# Designing a minibinder against molybdopterin converting factor

This site on molybdopterin converting factor poses a mixed chemical problem. Its strands display hydrophobic side chains alongside arginines, and its loops expose polar backbone. A binder has to cover the greasy parts without stranding a charge or a hydrogen-bonding group away from water.

Target sequence: MKVLLINNDGGGFADYIEVAAGTTVAQLFEQRMPDVNASDYLIRVNRQPCPPDQTLQDGDRISITPTKIEGAKS

Starting design, a 72-residue minibinder: DEVERAIRAYLERKGLTYTSLKYLSYFPNPEGNTHYKIIVRDKGKNYLLIAEFSKKEKKILEGYLQEVELPQ

Predicted complex (target, then binder):
Amino acid sequence: MKVLLINNDGGGFADYIEVAAGTTVAQLFEQRMPDVNASDYLIRVNRQPCPPDQTLQDGDRISITPTKIEGAKS
Amino acid sequence: DEVERAIRAYLERKGLTYTSLKYLSYFPNPEGNTHYKIIVRDKGKNYLLIAEFSKKEKKILEGYLQEVELPQ
């Protein structure tokens, strides 16, 4: 399935990506951002904060926003 | 400047004004909108604003605003 990923961390990323059917928000975050703590980010699906076990749907819009200013030096 | 006007309107809806804006970075998305990282300065306080701007609607569609401490 295809979703729009918008990641505001670092220099930014915004594109459509393919994900496996049944992928949850937490799984997508781990795939895209290993080695970081999810509690340092706000994750929205279709502009709403979401629980990490929410299953993604085709055409979903996911935004990841850092909740502290660590990218100020990039 | 339509981006600055949209940011001002967004901040007003959050109960804020600003004395300056510092644009740190921006990037486009496939929907035709642009994501901005901005330092908003108001009355000696600084805020990180991460905002999605729509040129079609001339407004901020989604934002995140948090007070931050910056090095002097």

None of these binders has been made or assayed, so the structures and binding effects are all predictions. In each round a script mutates the parent sequence, meaning the best design so far. Mutations are always in the binder.

## Round 1: p.Phe27Ser and p.Lys37Arg

Phe27, on strand 1, lies against target Ile6, Asn8, Gly12, Phe13 and Ala14. Lys37, on strand 2, hydrogen-bonds to the target backbone at Asn8 and Gly10. For this variant, predicted affinity declines sharply.

Ser27 only grazes target Gly11, and Arg37 hardly reaches target Asn8 and Pro66. Losing either the ring or the hydrogen bonds could be responsible.

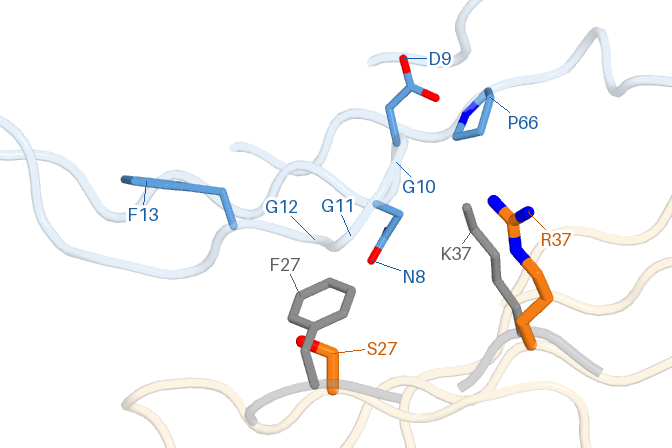
Mutations p.Phe27Ser and p.Lys37Arg, with old side chains gray, new ones orange, and target residues including Asn8, Gly11 and Phe13 blue. These views use one predicted model apiece and draw its polar contacts as dashes; the text counts only contacts that most of the models share.

## Round 2: p.Phe27His

Here only the phenyl ring covering the patch around target Ile6 and Phe13 changes. In this binder, p.Phe27His is predicted to reduce binding greatly.

The complex cannot be modelled reliably, so there are no new contacts to interpret. Plausibly, the smaller, more polar ring suits that patch poorly.

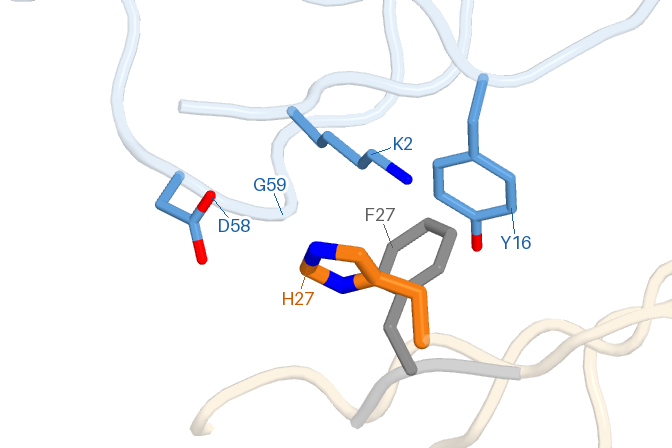
Mutation p.Phe27His, with the old binder overlaid on the new pose beside target Lys2, Tyr16 and Asp58.

## Round 3: p.Asn29Met

Consider p.Asn29Met on strand 1, where the asparagine brushes target Ile6, Ala14 and Arg61. Relative to the parent sequence, computed affinity is much lower.

Met29 settles against target Ile6 and Ala14, but binder Glu31 loses its contact with target Leu4 and its salt bridge to target Arg61. The longer side chain may disturb the adjoining loop.

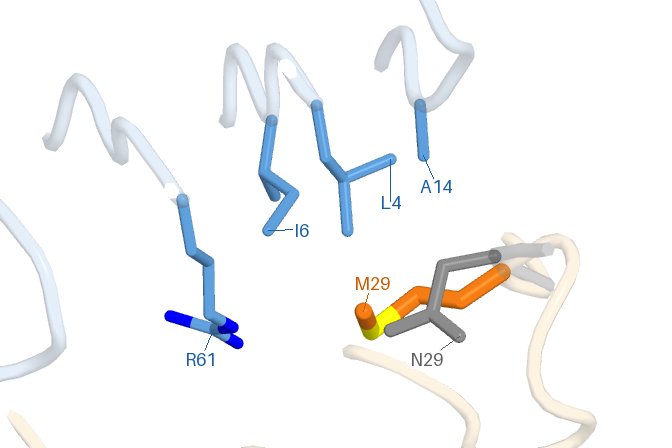
Mutation p.Asn29Met beside target Leu4, Ile6, Ala14 and Arg61.

## Round 4: p.Leu61Phe and p.Glu62Gln

On strand 4, Leu61 rests on target Arg47, while Glu62 forms salt bridges with target Arg44 and Arg47 and a hydrogen bond with target Ser63. The predicted effect of the pair on binding is strongly negative.

No dependable pose emerges. Removing a negative charge beside arginines is a likely cost, although the bulkier Phe61 could also be at fault.

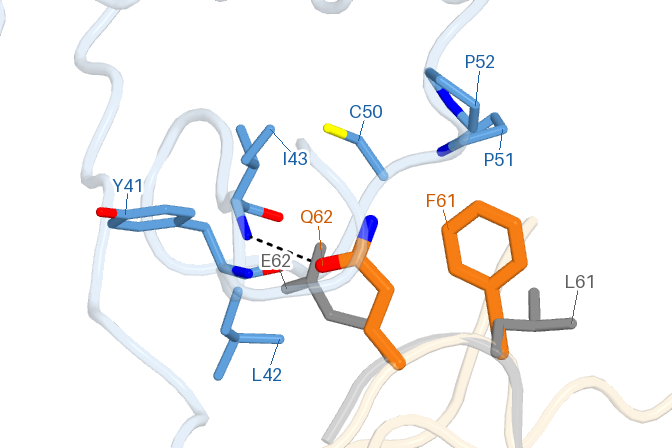
Mutations p.Leu61Phe and p.Glu62Gln, with the old binder overlaid on the new pose near target Tyr41, Leu42 and Cys50.

## Round 5: p.Ile50Phe

Ile50, on strand 3, sits against target Asn8, Thr65 and Pro66. Per the prediction, p.Ile50Phe appears to boost binding, and the variant becomes the parent sequence.

Phe50 keeps those partners and reaches target Ile69. Binder Gln66 now leans on target Thr67, while binder Lys37 loses its hydrogen bond to target Asn8. The larger ring probably fills this space more completely.

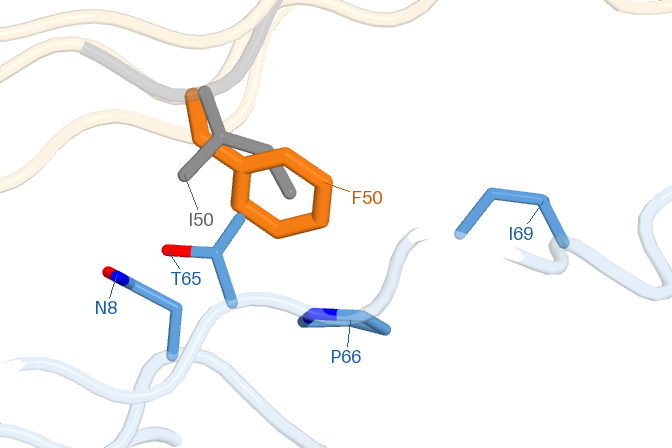
Mutation p.Ile50Phe among target Asn8, Thr65, Pro66 and Ile69.

## Round 6: p.Lys14Gln and p.Tyr64Leu

Lys14, on the helix, has no lasting target contact, whereas Tyr64 on strand 4 covers target Leu42, Thr65 and Thr67. For this variant, predicted affinity holds steady, and the parent sequence stays.

Gln14 remains uninvolved, Leu64 covers the same residues as the tyrosine, and binder Glu31 gains packing against target Arg61. This suggests that a sizeable hydrophobic side chain suffices at position 64.

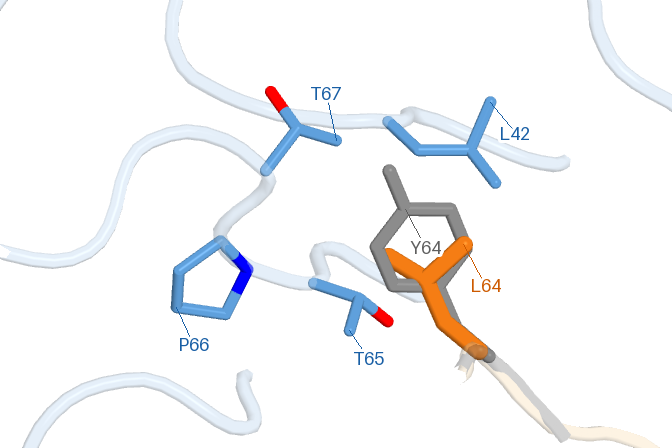
Mutation p.Tyr64Leu against target Leu42, Thr65 and Thr67.

## Round 7: p.Gln66Phe

Gln66, further along strand 4, contacts target Thr67. In this binder, p.Gln66Phe reduces predicted binding.

Phe66 touches target Thr67 and Ile69, but binder Glu62 loses its hydrogen bond to target Ser63. A rigid ring here may shift the strand, so that the added contact costs more than it earns.

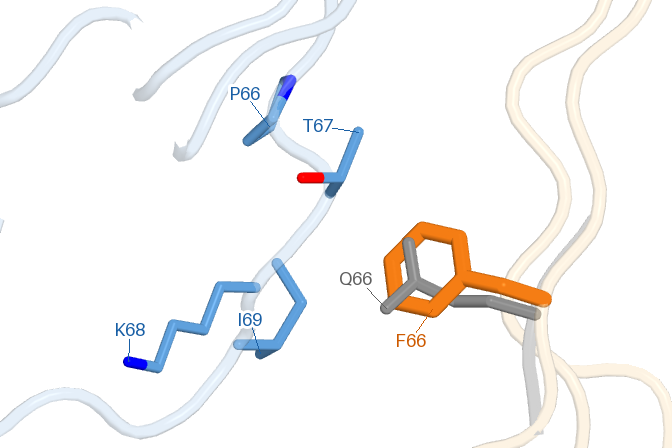
Mutation p.Gln66Phe alongside target Thr67, Lys68 and Ile69.

## Round 8: p.Val68Ile

Consider p.Val68Ile at the end of strand 4, where the valine currently has no persistent partner. Modelled affinity is neither appreciably raised nor lowered, so valine stays.

Ile68 reaches target Ile69, but this contact at the edge of the interface apparently adds little.

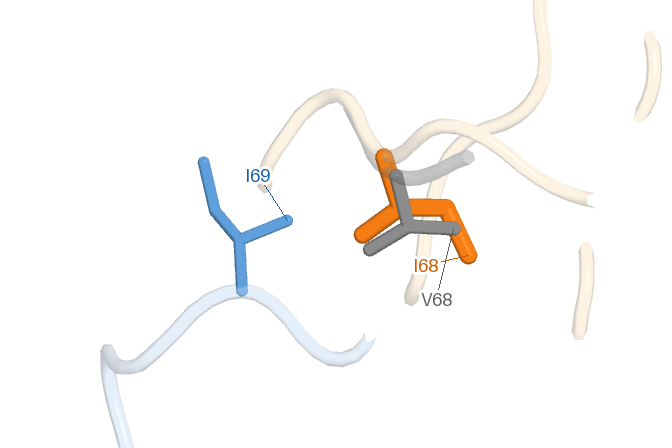
Mutation p.Val68Ile next to target Ile69.

## Round 9: p.Phe27Ile and p.Lys37Tyr

Phe27 spans its patch around target Ile6 and Phe13, and Lys37 hydrogen-bonds to the backbone of target Gly10. The computed effect of these mutations on binding is strongly negative.

Ile27 retains only target Phe13. Tyr37 hydrogen-bonds to target Asn8 and lies against it and Gly12. Binder Pro30 loses target Ala14, and binder Glu62 loses its bond to target Ser63. A branched side chain probably cannot replace the broad ring, though the tyrosine may share the blame.

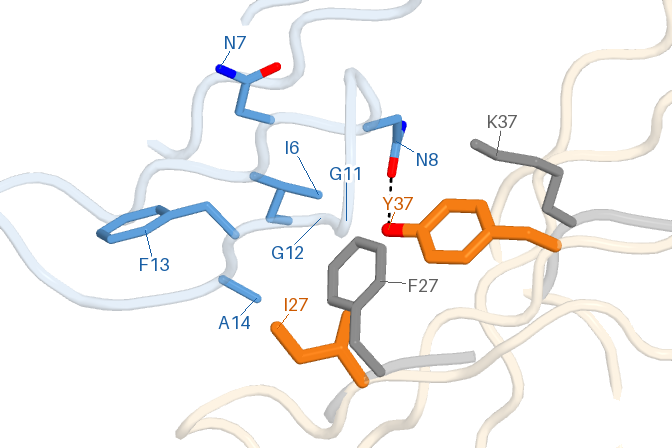
Mutations p.Phe27Ile and p.Lys37Tyr near target Asn8, Gly12 and Phe13.

## Round 10: p.Phe27His

This mutation returns in a parent sequence carrying Phe50, with Phe27 still against target Ile6, Asn8, Gly12, Phe13 and Ala14. Per the prediction, it appears to compromise binding.

His27 hydrogen-bonds to target Asn8 and touches it and Gly12, but gives up target Ile6, Phe13 and Ala14. The polar bond seemingly does not repay the lost hydrophobic burial.

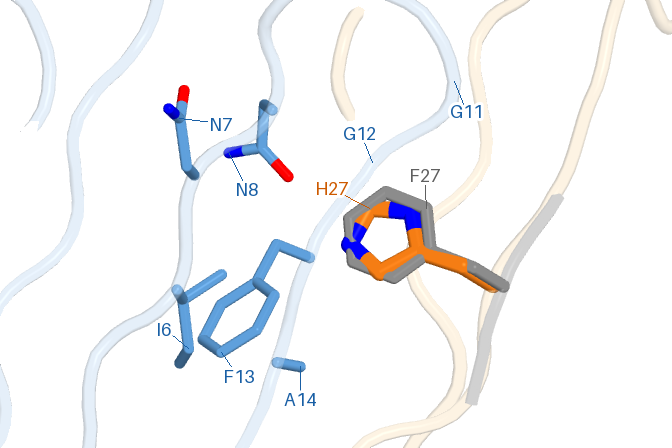
Mutation p.Phe27His beside target Ile6, Asn8, Gly12 and Phe13.

## Round 11: p.Glu31Val and p.Leu48Val

Loop residue Glu31 touches target Leu4 and pairs with target Arg61, while Leu48 on strand 3 meets target Ile69. For this variant, expected affinity holds steady, and neither mutation is kept.

Val31 merely skims target Leu4 and Tyr16, and Val48 still meets Ile69. Binder Gln66 trades target Thr67 for Ala72, binder Glu67 gains packing and a backbone hydrogen bond with target Lys73, and binder Lys37 releases target Gly10. The Glu31 salt bridge looks dispensable, unless the gains mask its loss.

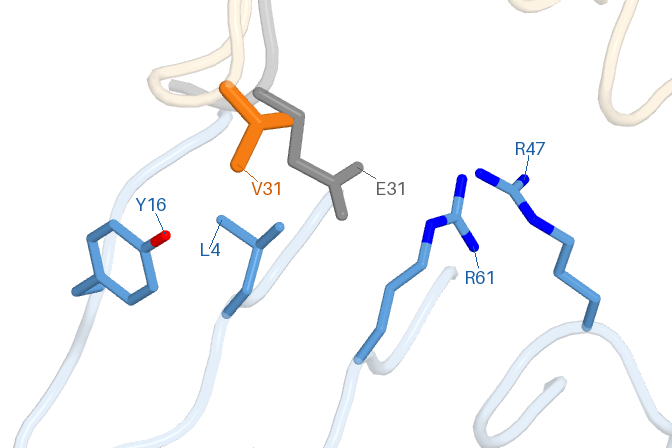
Mutation p.Glu31Val near target Leu4, Tyr16 and Arg61.

## Round 12: p.Asn29Met and p.Tyr64Thr

Asn29 lightly touches target Ile6, Ala14 and Arg61, and Tyr64 covers target Leu42, Thr65 and Thr67. In this binder, the pair is predicted to reduce binding.

Met29 contacts target Ile6. Thr64 hydrogen-bonds to target Arg44 but keeps only Thr65 of the old patch. Binder Gln66 bonds to the backbone of target Lys68, and binder Glu31 loses its salt bridge. Methionine alone was unfavorable in round 3, so the threonine's share is uncertain.

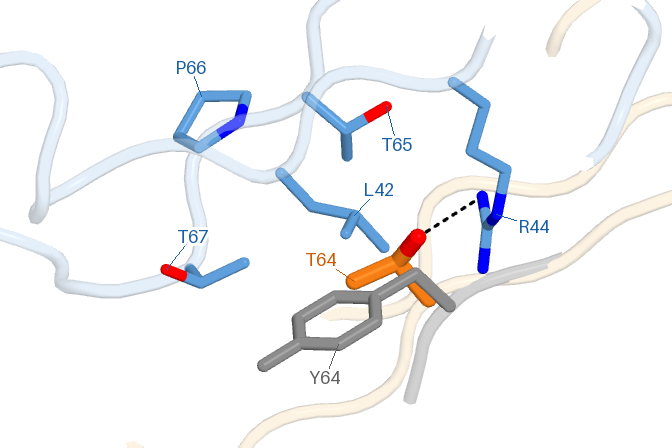
Mutation p.Tyr64Thr beside target Leu42, Arg44 and Thr65.

## Round 13: p.Asn29Asp, p.Thr34Ile and p.Gln66Met

Consider these together: Asn29 brushes target Ile6, Ala14 and Arg61, Thr34 on strand 2 has no stable partner, and Gln66 contacts target Thr67. Predicted affinity is raised, and all three enter the parent sequence.

Met66 lies along target Thr67, Lys68 and Ile69. Asp29 grazes target Ile6 and Ala14, and Ile34 stays uninvolved. Salt bridges from binder Glu31 to target Arg61 and binder Glu62 to target Arg47 disappear. Flexible methionine may follow the target loop better than phenylalanine does, but no mutation can be credited alone.

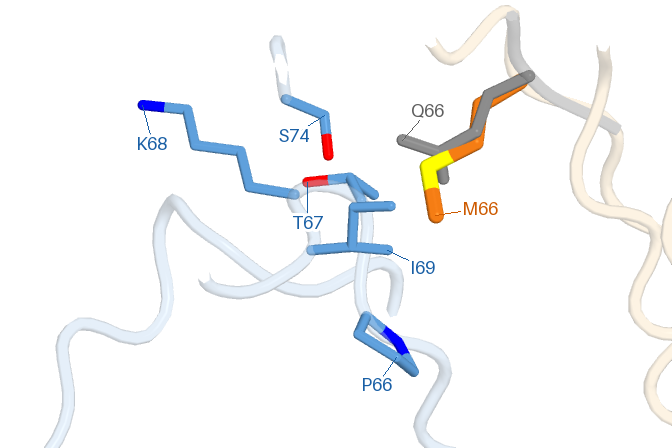
Mutation p.Gln66Met alongside target Thr67, Lys68 and Ile69.

## Round 14: p.Asp1Ser and p.Leu65Val

Neither the N-terminal Asp1 nor Leu65 on strand 4 consistently touches the target. The predicted effect of the pair on binding is positive, and both are carried forward.

The new residues are equally uninvolved, so contacts do not explain the gain. Valine's preference for strands might steady strand 4, but that is conjecture.

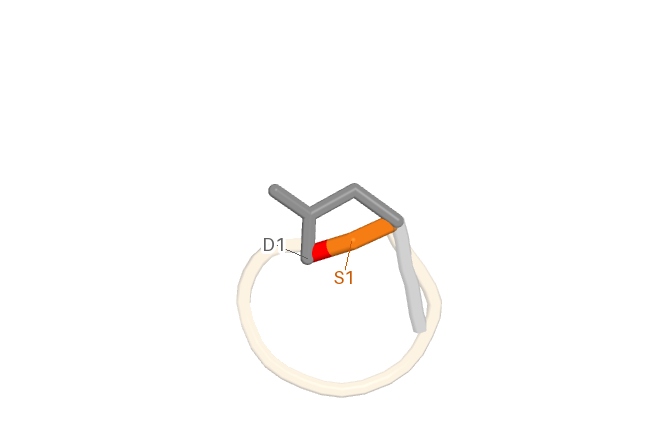
Mutation p.Asp1Ser, with no target residue near enough to show.

## Round 15: p.His35Asn, p.Glu67Gln and p.Glu69Arg

His35, on strand 2, rests on target Ile6. Glu67 forms a salt bridge with target Lys73, which Glu69 also touches while bonding backbone to backbone with target Gly71. Per the prediction, the set appears to be neutral, and it is not kept.

Asn35 only skims target Ile6, Asn8 and Arg61, while Gln67 and Arg69 disengage. Binder Glu31 gains a hydrogen bond to target Tyr16. The lost contacts probably contribute little.

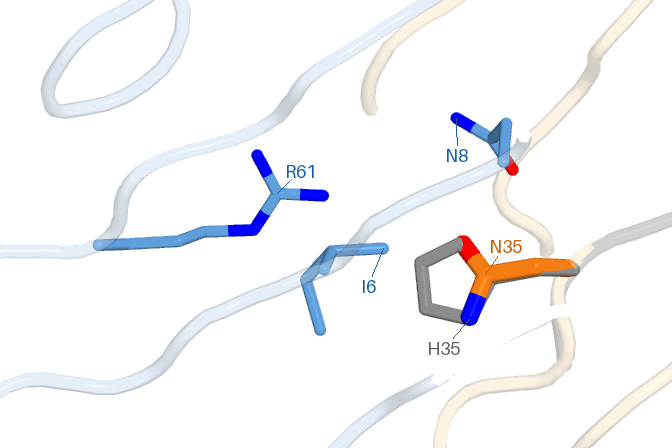
Mutation p.His35Asn near target Ile6, Asn8 and Arg61.

## Round 16: p.His35Ser

Now the histidine resting on target Ile6 changes alone. For the p.His35Ser variant, computed affinity holds steady, leaving the parent sequence in place.

Ser35 scarcely reaches target Ile6 and Asn8, which supports the idea that this position bears little load.

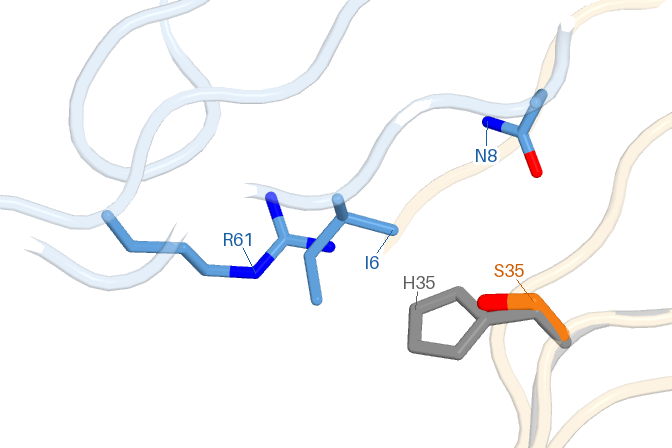
Mutation p.His35Ser near target Ile6, Asn8 and Arg61.

## Round 17: p.His35Asn, p.Tyr64Asn and p.Glu69Pro

His35 contacts target Ile6, Tyr64 covers target Leu42, Thr65 and Thr67, and Glu69 engages target Gly71 and Lys73. In this binder, the combination reduces modelled binding.

Asn35 makes only glancing contacts, Asn64 keeps just target Leu42, and Pro69 moves onto target Ile69 without the backbone bond. Since positions 35 and 69 tolerated change earlier, Asn64 is the main suspect, although proline may also distort the backbone.

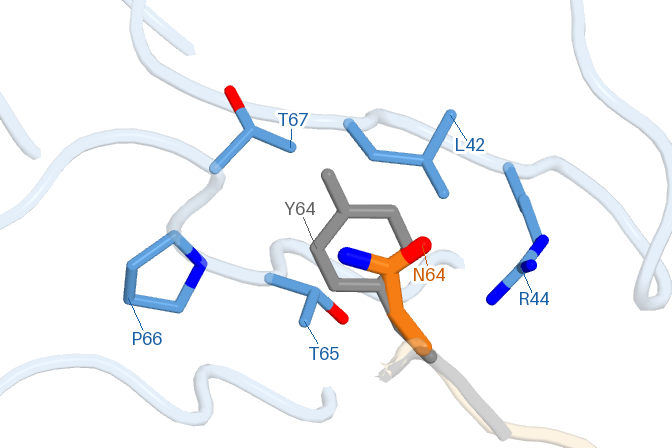
Mutation p.Tyr64Asn beside target Leu42, Thr65 and Thr67.

## Round 18: p.Tyr64Gln

Consider p.Tyr64Gln, which alters only the residue over target Leu42, Thr65 and Thr67. Relative to the parent sequence, predicted affinity is lowered.

Gln64 keeps the threonines but loses Leu42, and binder Glu62 exchanges packing against target Arg47 for a salt bridge. Given that leucine was tolerated here, the likely cost is lost hydrophobic coverage across the patch.

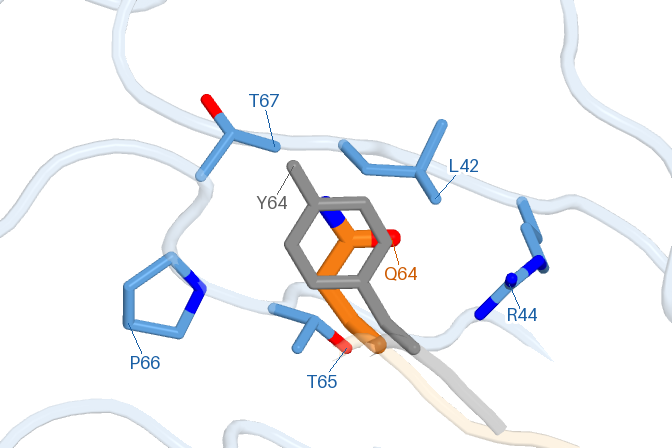
Mutation p.Tyr64Gln beside target Leu42, Thr65 and Thr67.

## Round 19: p.Phe27Asn, p.Pro30Phe and p.Glu69Trp

Phe27 fills its patch around target Ile6 and Phe13, and loop residue Pro30 nestles against target Leu4, Ala14, Asp15 and Tyr16. Glu69 engages target Gly71 and Lys73. The predicted effect on binding is strongly negative.

Asn27 retains only target Gly12, and Phe30 only target Asp15 and Tyr16. Trp69 preserves the glutamate's contacts, and binder Asp29 gains target Leu4. Losing Phe27 probably dominates, though Pro30 may matter too.

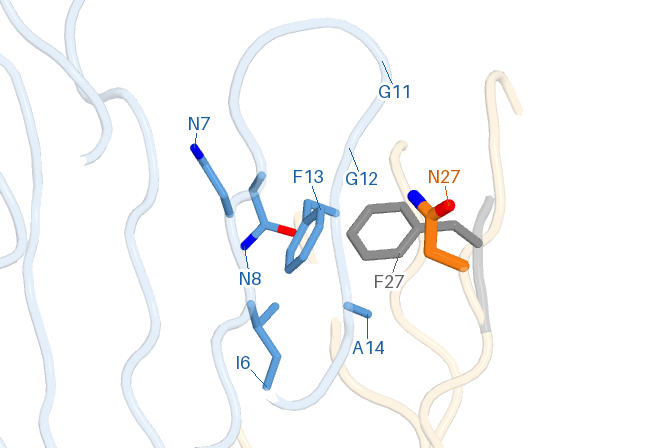
Mutation p.Phe27Asn near target Ile6, Gly12 and Phe13.

## What this target wants from a binder

The best design comes from round 14 and carries p.Asp1Ser, p.Asn29Asp, p.Thr34Ile, p.Ile50Phe, p.Leu65Val and p.Gln66Met. It is predicted to bind far better than the starting design, with a confidently modelled interface.

Its sequence: SEVERAIRAYLERKGLTYTSLKYLSYFPDPEGNIHYKIIVRDKGKNYLLFAEFSKKEKKILEGYVMEVELPQ

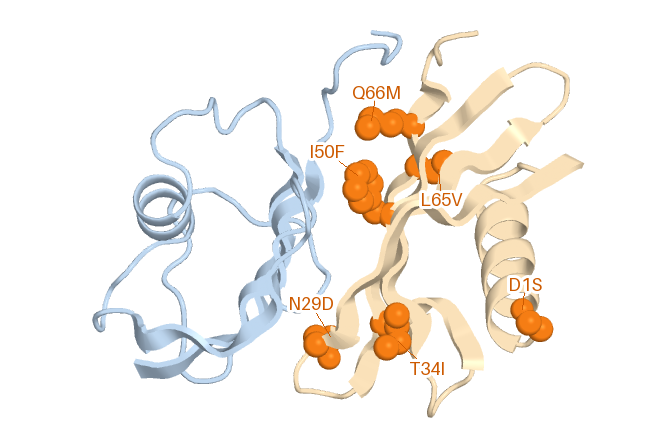
The whole final complex, with the target pale blue, the binder pale orange and side chains that differ from the start as orange spheres.

The predictions favor broad hydrophobic coverage from the binder's strands. Position 27 prefers phenylalanine over target Ile6, Asn8, Gly12, Phe13 and Ala14, and every variant replacing it fares worse. Position 50 prefers phenylalanine to isoleucine against target Asn8, Thr65 and Pro66. Position 64 accepts tyrosine or leucine across target Leu42, Thr65 and Thr67. Methionine at 66 belongs to a favored combination, though it is never tried alone.

The favored design also answers the target's arginines with acids: binder Glu52 pairs with target Arg47 and Arg61, and binder Glu62 with target Arg61. The backbone of binder Gly63 hydrogen-bonds to target Arg44, binder Lys37 bonds to the backbone of target Gly10, and binder Pro30 sits against target Leu4 and Tyr16. These are reasonable to retain, although their individual contributions are not isolated.

The predictions argue against smaller or polar replacements at 27, small or amide side chains at 64, methionine at 29 and phenylalanine at 66. Binder positions 31, 35, 48 and 67 to 69 look more forgiving.